# Fitting an antibody to ketosteroid isomerase

This site on bacterial ketosteroid isomerase mixes aromatic and aliphatic side chains with charged and polar ones. A binder must cover greasy surface while offering partners to the polar groups it shields from water. All structures and binding outcomes here are computed, and none is measured.

Target sequence: MKENNKIILQKANEAISKGNYEEFLQYCTNDTKWIFVGDQILNGKEAVRKWMSNEYIQPPQNEVKNLIAENDYLTAIGQIAVMNENKESIKYSYCDVWRFRDGKMAELTAFVIEYKDLKDRK

Starting antibody Fv: VH: EVQLVQSGAEVKKPGESLKISCKGSGYDFTSYTIGWVRQMPGKGLEWMGDIDIEYDTTYYSEKFKVQVTISADKSISTAYLQWSSLKASDTAMYYCARLKVDRRNIFQYWGQGTLVTVSS VL: DIVMTQTPLSLSVTPGQPASISCRSSQSLESVFGRNRLHWYLQKPGQSPQLLIYEASNRFEGVPDRFSGSGSGTDFTLKISRVEAEDVGVYYCMQNKGVGNTFGQGTKVEIK

Here is the predicted structure of the unmutated complex.
């Protein structure tokens, strides 16, 4: 069960890395809910599809650092590089808390912070 | 050359049905989303909904989702906007537009518009 | 739905003079990846709308450099550095961050 959810997320992330966003959505429940903390809530596959189409000019580069599974939850901590409107690749650190239902991704609570060199802070 | 050619102007009575068309050419029709935009006489633009042609998935504005049906026929590269029962308040100009630019959903290419007049 | 409010609703400009149009949204249009989901369109008299500026500040292909967009979050501005006769029409801001796309009311620009 926990190993299965990790494999499912890995396959879903591979689909995004190849630009196969409809394949990714097949790993989601129809009523999947994405909560971007401090930003917005996306309800359903259609909202998620529109969001990915708007945000991903080209497939993002994702590097998962840690996967922590417990029961129906899987927390992924990592870095993602996303191209902006100026064709620059911008790095973000994330903590994605996924809740699974029947082997599909039913809910995401996402904390996303732009990566900055710590010595440049303050 | 990307073109969106819409069907001609329509004059209808309340209660009649109507289906207007938007034919795309000069690009791979199935790879892009077609949106519909209403402009009432002397008023601004209103997004009505769109259809992802590749996946045959429709999205409706809450205002319009029970008033119209959006569809497409891939075999003739044509999207449609359809009413089952027109009202006088449906009198407006209707534009189709192609939404996708390299996976970004913006209205880049627009049809010439179809004027629909619904009068008693 | 995200409400878009444009000011002014009408603008009368002497040729060669600058013009500025404001668009305010009821919610931040900045995505989690820092992209502003705000776009500007021009509808010239008797014509279909045309894209001018996408993602707040990027001029679309073929748009003259006298058009510039700025702003972020909830407050956005379209500027025309020197208005020409061909710039007459109605300018709309539009957001595509939310589930539903919404336009501002439009700003009619006329030559005096």
């Amino acid at each position: 069960m926990k190993e299965n959810n990790k494999i499912i997320l890995q396959k879903a992330n591979e689909a995004i890395s190849k630009g196969n966003y409809e394949e990714f959505l097949q790993y989601c429940t129809n009523d999947t809910k994405w909560i971007f903390v401090g930003d917005q809530i996306l309800n359903g596959k259609e909202a998620v599809r529109k969001w990915m189409s708007n945000e991903y000019i080209q497939p993002p580069q994702n590097e998962v650092k840690n996967l922590i599974a417990e029961n129906d939850y899987l927390t992924a901590i990592g870095q993602i590089a996303v191209m902006n409107e100026n064709k620059e690749s911008i790095k973000y650190s994330y903590c994605d808390v996924w809740r699974f239902r029947d082997g599909k991704m039913a809910e995401l609570t996402a904390f996303v912070i732009e990566y900055k060199d710590l010595k440049d802070r303050k | 050359e990307v073109q969106l050619v819409q069907s001609g102007a329509e004059v209808k009575k309340p209660g009649e049905s109507l289906k207007i068309s938007c034919k795309g050419s000069g690009y791979d029709f199935t790879s892009y989303t077609i949106g519909w935009v209403r402009q009432m006489p002397g008023k601004g633009l209103e997004w009505m909904g769109d259809i992802d042609i590749e996946y045959d998935t429709t999205y409706y504005s809450e205002k319009f989702k029970v008033q119209v049906t959006i569809s497409a026929d891939k075999s003739i590269s044509t999207a449609y906007l359809q009413w089952s029962s027109l009202k006088a308040s449906d009198t407006a100009m209707y534009y189709c537009a192609r939404l996708k630019v390299d996976r970004r959903n913006i209205f880049q290419y627009w049809g010439q518009g179809t004027l629909v007049t619904v009068s008693s | 739905d995200i409400v878009m409010t444009q000011t002014p609703l009408s603008l009368s400009v002497t040729p060669g003079q600058p013009a500025s149009i404001s668009c305010r949204s009821s919610q931040s249009l900045e995505s989690v990846f820092g992209r502003n989901r705000l776009h500007w369109y021009l509808q010239k008299p008797g014509q279909s709308p045309q894209l001018l500026i996408y993602e707040a500040s990027n001029r679309f292909e073929g748009v003259p450099d006298r058009f510039s967009g700025s702003g972020s979050g909830t407050d956005f501005t379209l500027k025309i550095s020197r208005v020409e006769a061909e710039d007459v029409g109605v300018y709309y801001c539009m957001q595509n961050k939310g589930v539903g796309n919404t336009f501002g009311q439009g700003t009619k620009v006329e030559i005096k």

Binder residues are marked VH or VL and numbered sequentially along each chain; unmarked residues belong to the target. Each variant is compared with the baseline, the best design so far.

## The VL loops and the target helix

What follows from VL Arg35 to Tyr, VL Asn58 to Gln and VL Gly100 to Glu?

Result: The variant comes out behind in the prediction. The tyrosine trades arginine's hydrogen bond to the backbone of target Glu55 for bonds to the Met83 and Asn84 backbones. VL Gln58 still rests against Glu85, and VL Glu100 finds no stable partner.

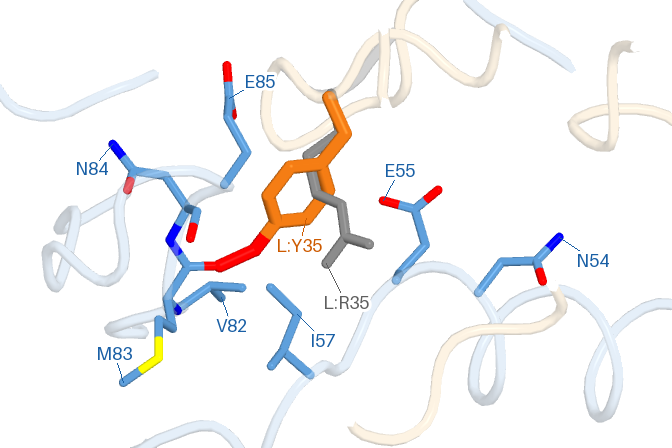
VL Arg35 to Tyr is shown near target Glu55, Met83 and Asn84, with the old side chain gray, the new one orange and target residues blue. Only one of the repeated predictions is pictured each time, with dashes for its possible hydrogen bonds; the description keeps to bonds found in a majority of the models.

How does VL Arg35 to Leu fare with VL Asn96 to His?

Result: The predicted effect is strongly negative. Leucine lies against Glu55, Asn84 and Glu85, but its side chain cannot donate a hydrogen bond. VL His96 loses the backbone bond to Asn54, so lost polar contacts at either position may contribute.

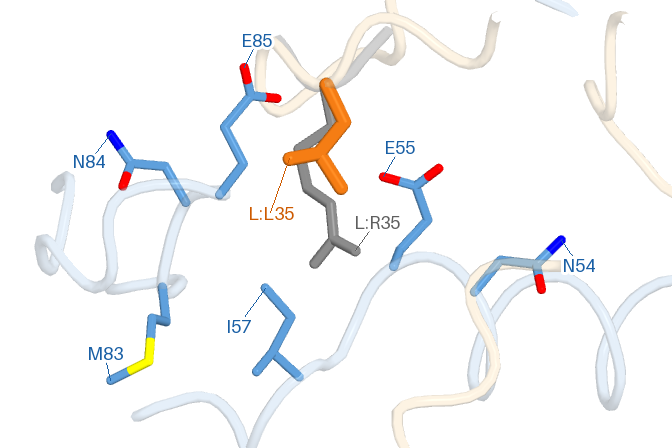
VL Arg35 to Leu is shown with target Glu55, Asn84 and Glu85.

What about VH Arg103 to Gly with VL Val99 to Asp?

Result: The prediction is about level, and the baseline stays. Glycine gives up contact with Tyr21 and a backbone bond to Ser53, while aspartate loses a backbone bond to Lys50. These contacts may be dispensable, or offset by VH Arg104 reaching Glu85.

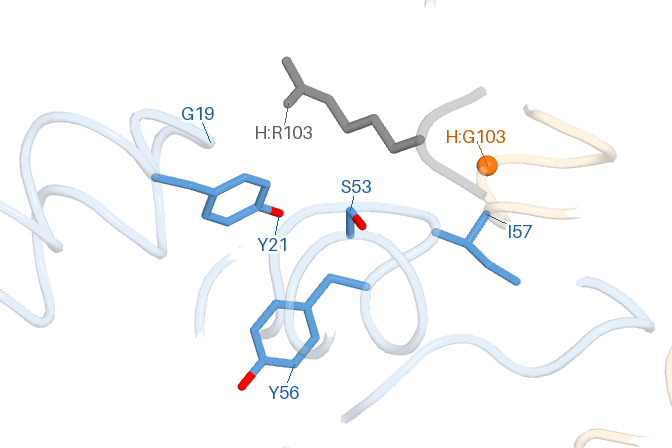
VH Arg103 to Gly is shown with target Tyr21 and Ser53.

What comes of VL Glu30 to Lys, VL Asn96 to Val and VL Val99 to Trp?

Result: This variant falls far behind in the prediction. Tryptophan adds packing against Glu46 and Ala47, but VL Val96 loses the backbone bond to Asn54. VL Lys30 only grazes Asp39 despite its complementary charge.

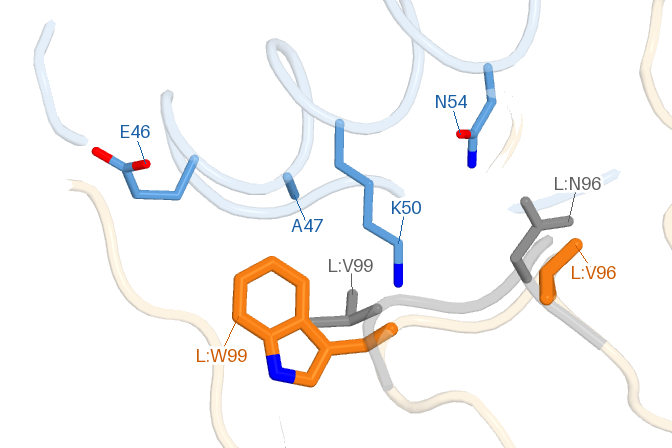
VL Val99 to Trp and VL Asn96 to Val appear with target Glu46, Ala47, Lys50 and Asn54.

## CDR-L1 and the surface around target Glu55

How do VH Tyr55 to Phe, VL Phe33 to Arg and VL Asn58 to Asp fare?

Result: The predicted effect is strongly negative, and the complex cannot be modelled reliably. In the baseline, VL Phe33 nestles among Trp51, Tyr56, Val82 and Tyr92, where a charge is plausibly costly. VL Asp58 could also repel Glu85, and the VH mutation removes a hydroxyl from the residue touching Glu22.

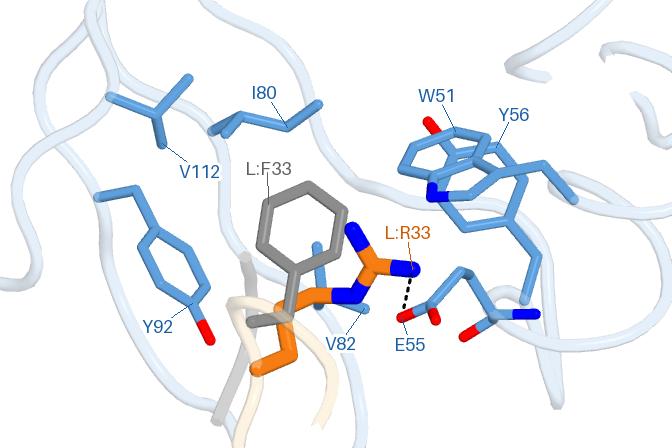
VL Phe33 to Arg is shown with target Trp51, Val82 and Tyr92.

What happens with VH Asp52 to Leu, VH Asn105 to Ile and VL Arg37 to His?

Result: The variant comes out ahead in the prediction, and all three mutations enter the baseline. Histidine stays against Asn54 and replaces arginine's salt bridge to Glu55 with a hydrogen bond, while VL Asn96 gains a backbone bond to Lys50. VH Ile105 gives up hydrogen bonds to Ser53 and Asn54, and VH Leu52 only brushes Glu22 and Arg49. The compact histidine may fit the helix better, but its share cannot be separated.

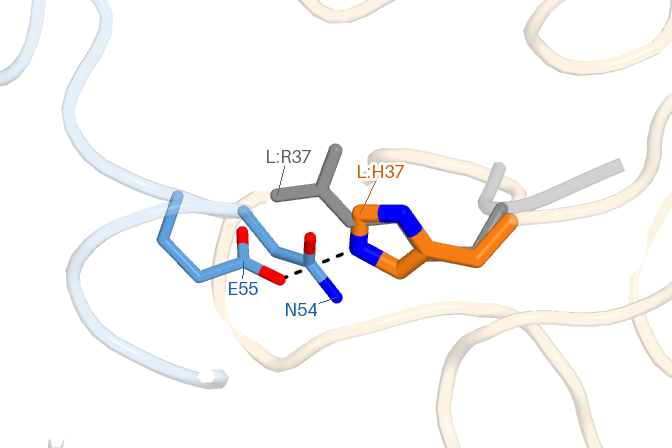
VL Arg37 to His is shown with target Asn54 and Glu55.

Where do VH Arg104 to Ser, VL His37 to Thr and VL Asn96 to Glu lead?

Result: The design lands far behind in the prediction, with no dependable binding geometry. All three original residues contact Asn54, so replacing them together may dismantle the grip on this part of the helix.

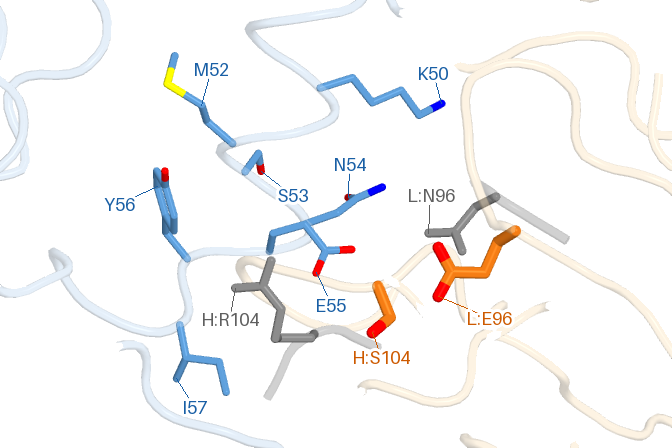
VH Arg104 to Ser and VL Asn96 to Glu appear with target Lys50, Asn54 and Ile57.

What do VH Arg104 to Met, VL Glu30 to Leu and VL Val99 to Thr do?

Result: The predicted effect is roughly neutral, and none is kept. Methionine only skims Asn54 and Ile57, where arginine packs, and both VL positions remain marginal. VL Arg35 loses a salt bridge it makes to Glu55 in the baseline, with no evident net cost.

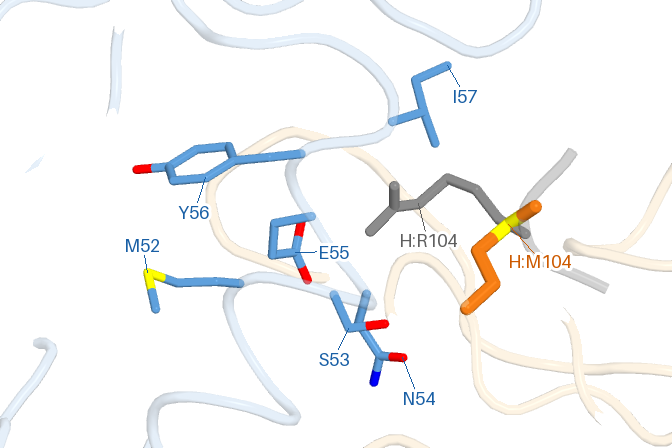
VH Arg104 to Met is shown with target Asn54 and Ile57.

## CDR-L3 and its neighbours

How does the design respond to VL His37 to Tyr, VL Gly98 to Gln and VL Val99 to Asp?

Result: The predicted effect is negative. Tyrosine hydrogen-bonds to Glu55 and the Asn54 backbone, glutamine meets Gln40, and aspartate has no lasting contact. VL positions 96 and 98 both lose backbone bonds to Lys50, which may outweigh the additions.

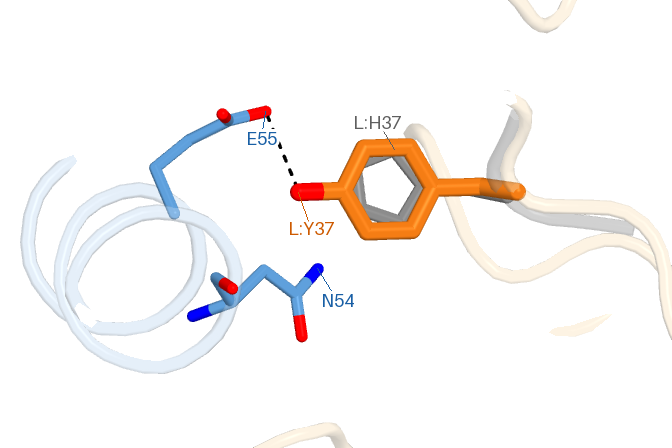
VL His37 to Tyr is shown with target Asn54 and Glu55.

What if VL Gly98 to Gln accompanies VH Thr33 to Met and VH Tyr55 to His?

Result: The variant comes out far behind in the prediction. The mutated residues' contacts do not explain it: glutamine keeps the backbone bond to Lys50, histidine still meets Glu22, and methionine stays unengaged. Elsewhere, VH Arg103 approaches the like-charged Lys50 and VL Asn96 loses its bond to that lysine, both possible costs.

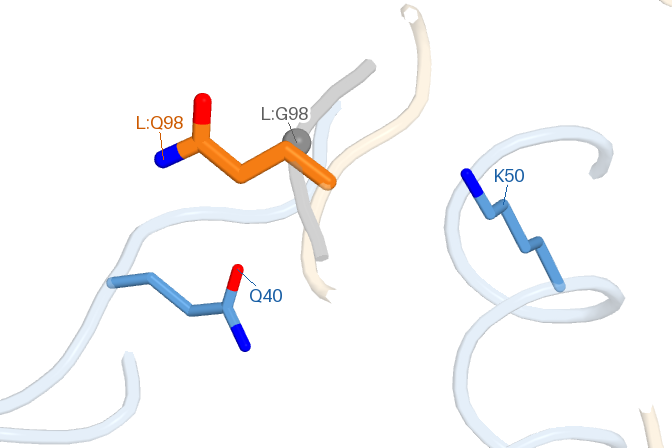
VL Gly98 to Gln is shown with target Gln40 and Lys50.

What is the effect of VH Leu52 to Asp, VL His37 to Tyr and VL Lys97 to Tyr?

Result: It is strongly negative in the prediction. VL Tyr97 keeps contact with Gln40 but offers Asp39 a hydrogen bond in place of a salt bridge, suggesting that charge matters here. VL Tyr37 still bonds to Glu55, VH Asp52 has no stable contact, and VL Asn96 again loses its bond to Lys50.

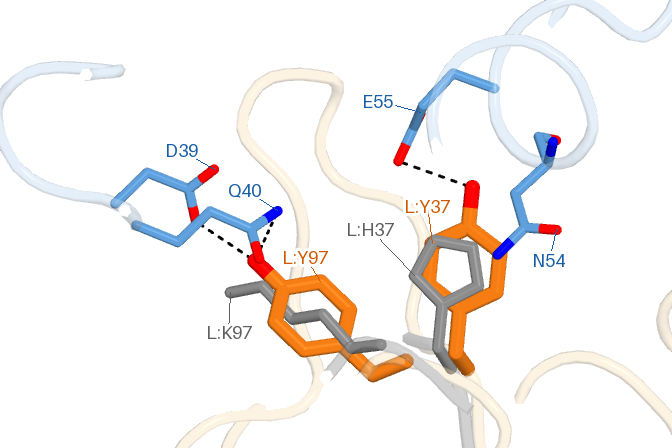
VL Lys97 to Tyr and VL His37 to Tyr appear with target Asp39, Gln40, Asn54 and Glu55.

How do VH Tyr55 to His, VH Lys100 to Met and VL Asn101 to Ile compare with the baseline?

Result: They come out about even in the prediction and are not retained. Histidine preserves the Glu22 contact, methionine has no steady partner, and isoleucine loses a hydrogen bond to Lys50. New contacts, including a backbone bond between VH Ile105 and Asn54, may compensate. The bond from VL Asn96 to Lys50 disappears here too, so its loss need not mean a setback.

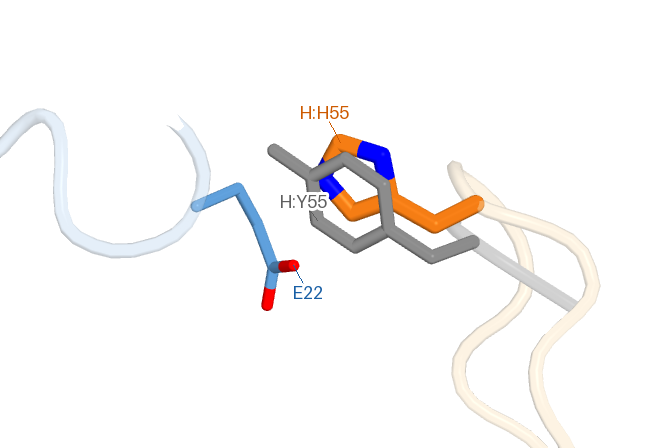
VH Tyr55 to His is shown with target Glu22.

## CDR-L1 and the VH loops

What results from VL Phe33 to His with VL His37 to Asn?

Result: The pair finishes far behind in the prediction. VL His33 still touches Trp51, Val82 and Tyr92 and adds a hydrogen bond to Glu55, while VL Asn37 lets go of Asn54 and Glu55. A more polar ring in the hydrophobic patch, the lost helix contacts, or both could be responsible.

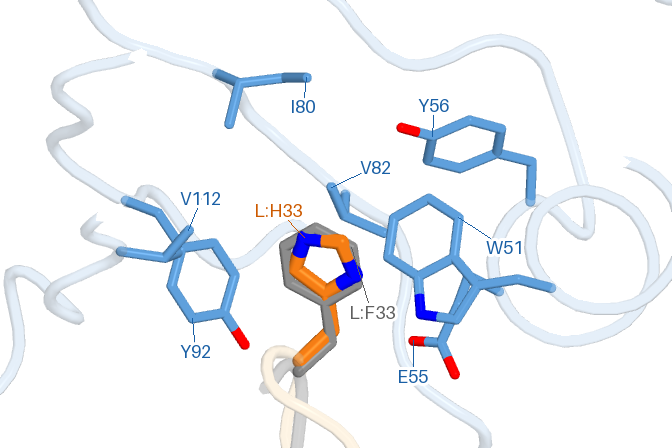
VL Phe33 to His is shown with target Trp51, Glu55, Val82 and Tyr92.

How does VH Leu52 to Gly fare with VH Arg103 to Gly?

Result: The predicted effect is positive, and both mutations are kept. Neither old side chain grips the target in the baseline, and VH Gly103 merely brushes Ser53. VH Thr57 now packs against Arg49, so removing bulk may let the VH loops settle closer.

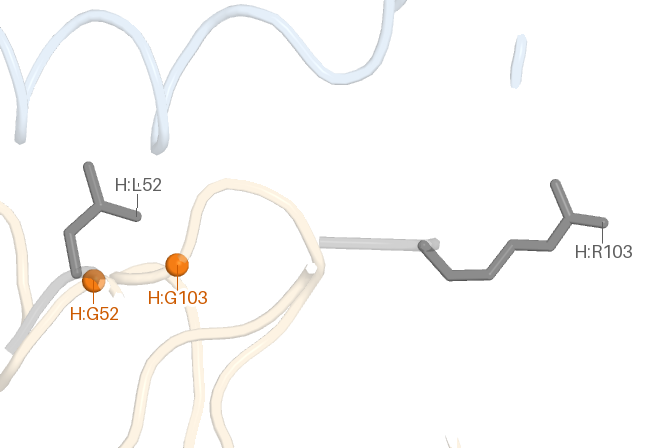
VH Arg103 to Gly and VH Leu52 to Gly are shown with the old binder laid onto the new pose.

## The whole interface

The best design comes out far ahead of the start in the prediction. It carries VH Asp52 to Gly, VH Arg103 to Gly, VH Asn105 to Ile and VL Arg37 to His.

Final sequence: VH: EVQLVQSGAEVKKPGESLKISCKGSGYDFTSYTIGWVRQMPGKGLEWMGDIGIEYDTTYYSEKFKVQVTISADKSISTAYLQWSSLKASDTAMYYCARLKVDGRIIFQYWGQGTLVTVSS VL: DIVMTQTPLSLSVTPGQPASISCRSSQSLESVFGRNHLHWYLQKPGQSPQLLIYEASNRFEGVPDRFSGSGSGTDFTLKISRVEAEDVGVYYCMQNKGVGNTFGQGTKVEIK

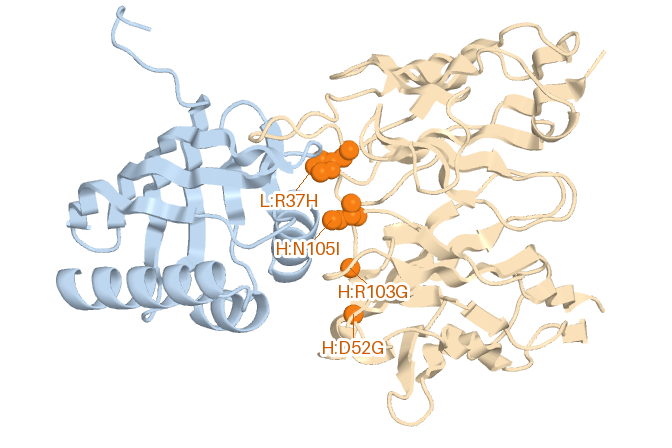
The final complex shows the target in pale blue and the binder in pale orange, with side chains that differ from the start as orange spheres.

Because the mutations come in groups, preferences at single positions are inferences. The predictions favor a nonpolar aromatic ring at VL Phe33 against Trp51, Val82 and Tyr92, with VL Val32 covering Phe36 and Val112. Along the helix, they favor hydrogen-bonding residues: VL Arg35, VL His37 and VL Asn96 engage Asn54, Glu55 and Lys50 between them. A positive VL Lys97 suits Asp39, with a small VL Gly98 beside it. On VH, the predictions favor glycines at positions 52 and 103 together, with packing supplied by VH Tyr55, VH Thr57, VH Tyr59 and VH Ile105.

They argue against polar or charged replacements for VL Phe33, tyrosine or short polar residues in place of VL His37, and giving up VL Arg35, VL Asn96 or VL Lys97, even when the variant gains other contacts.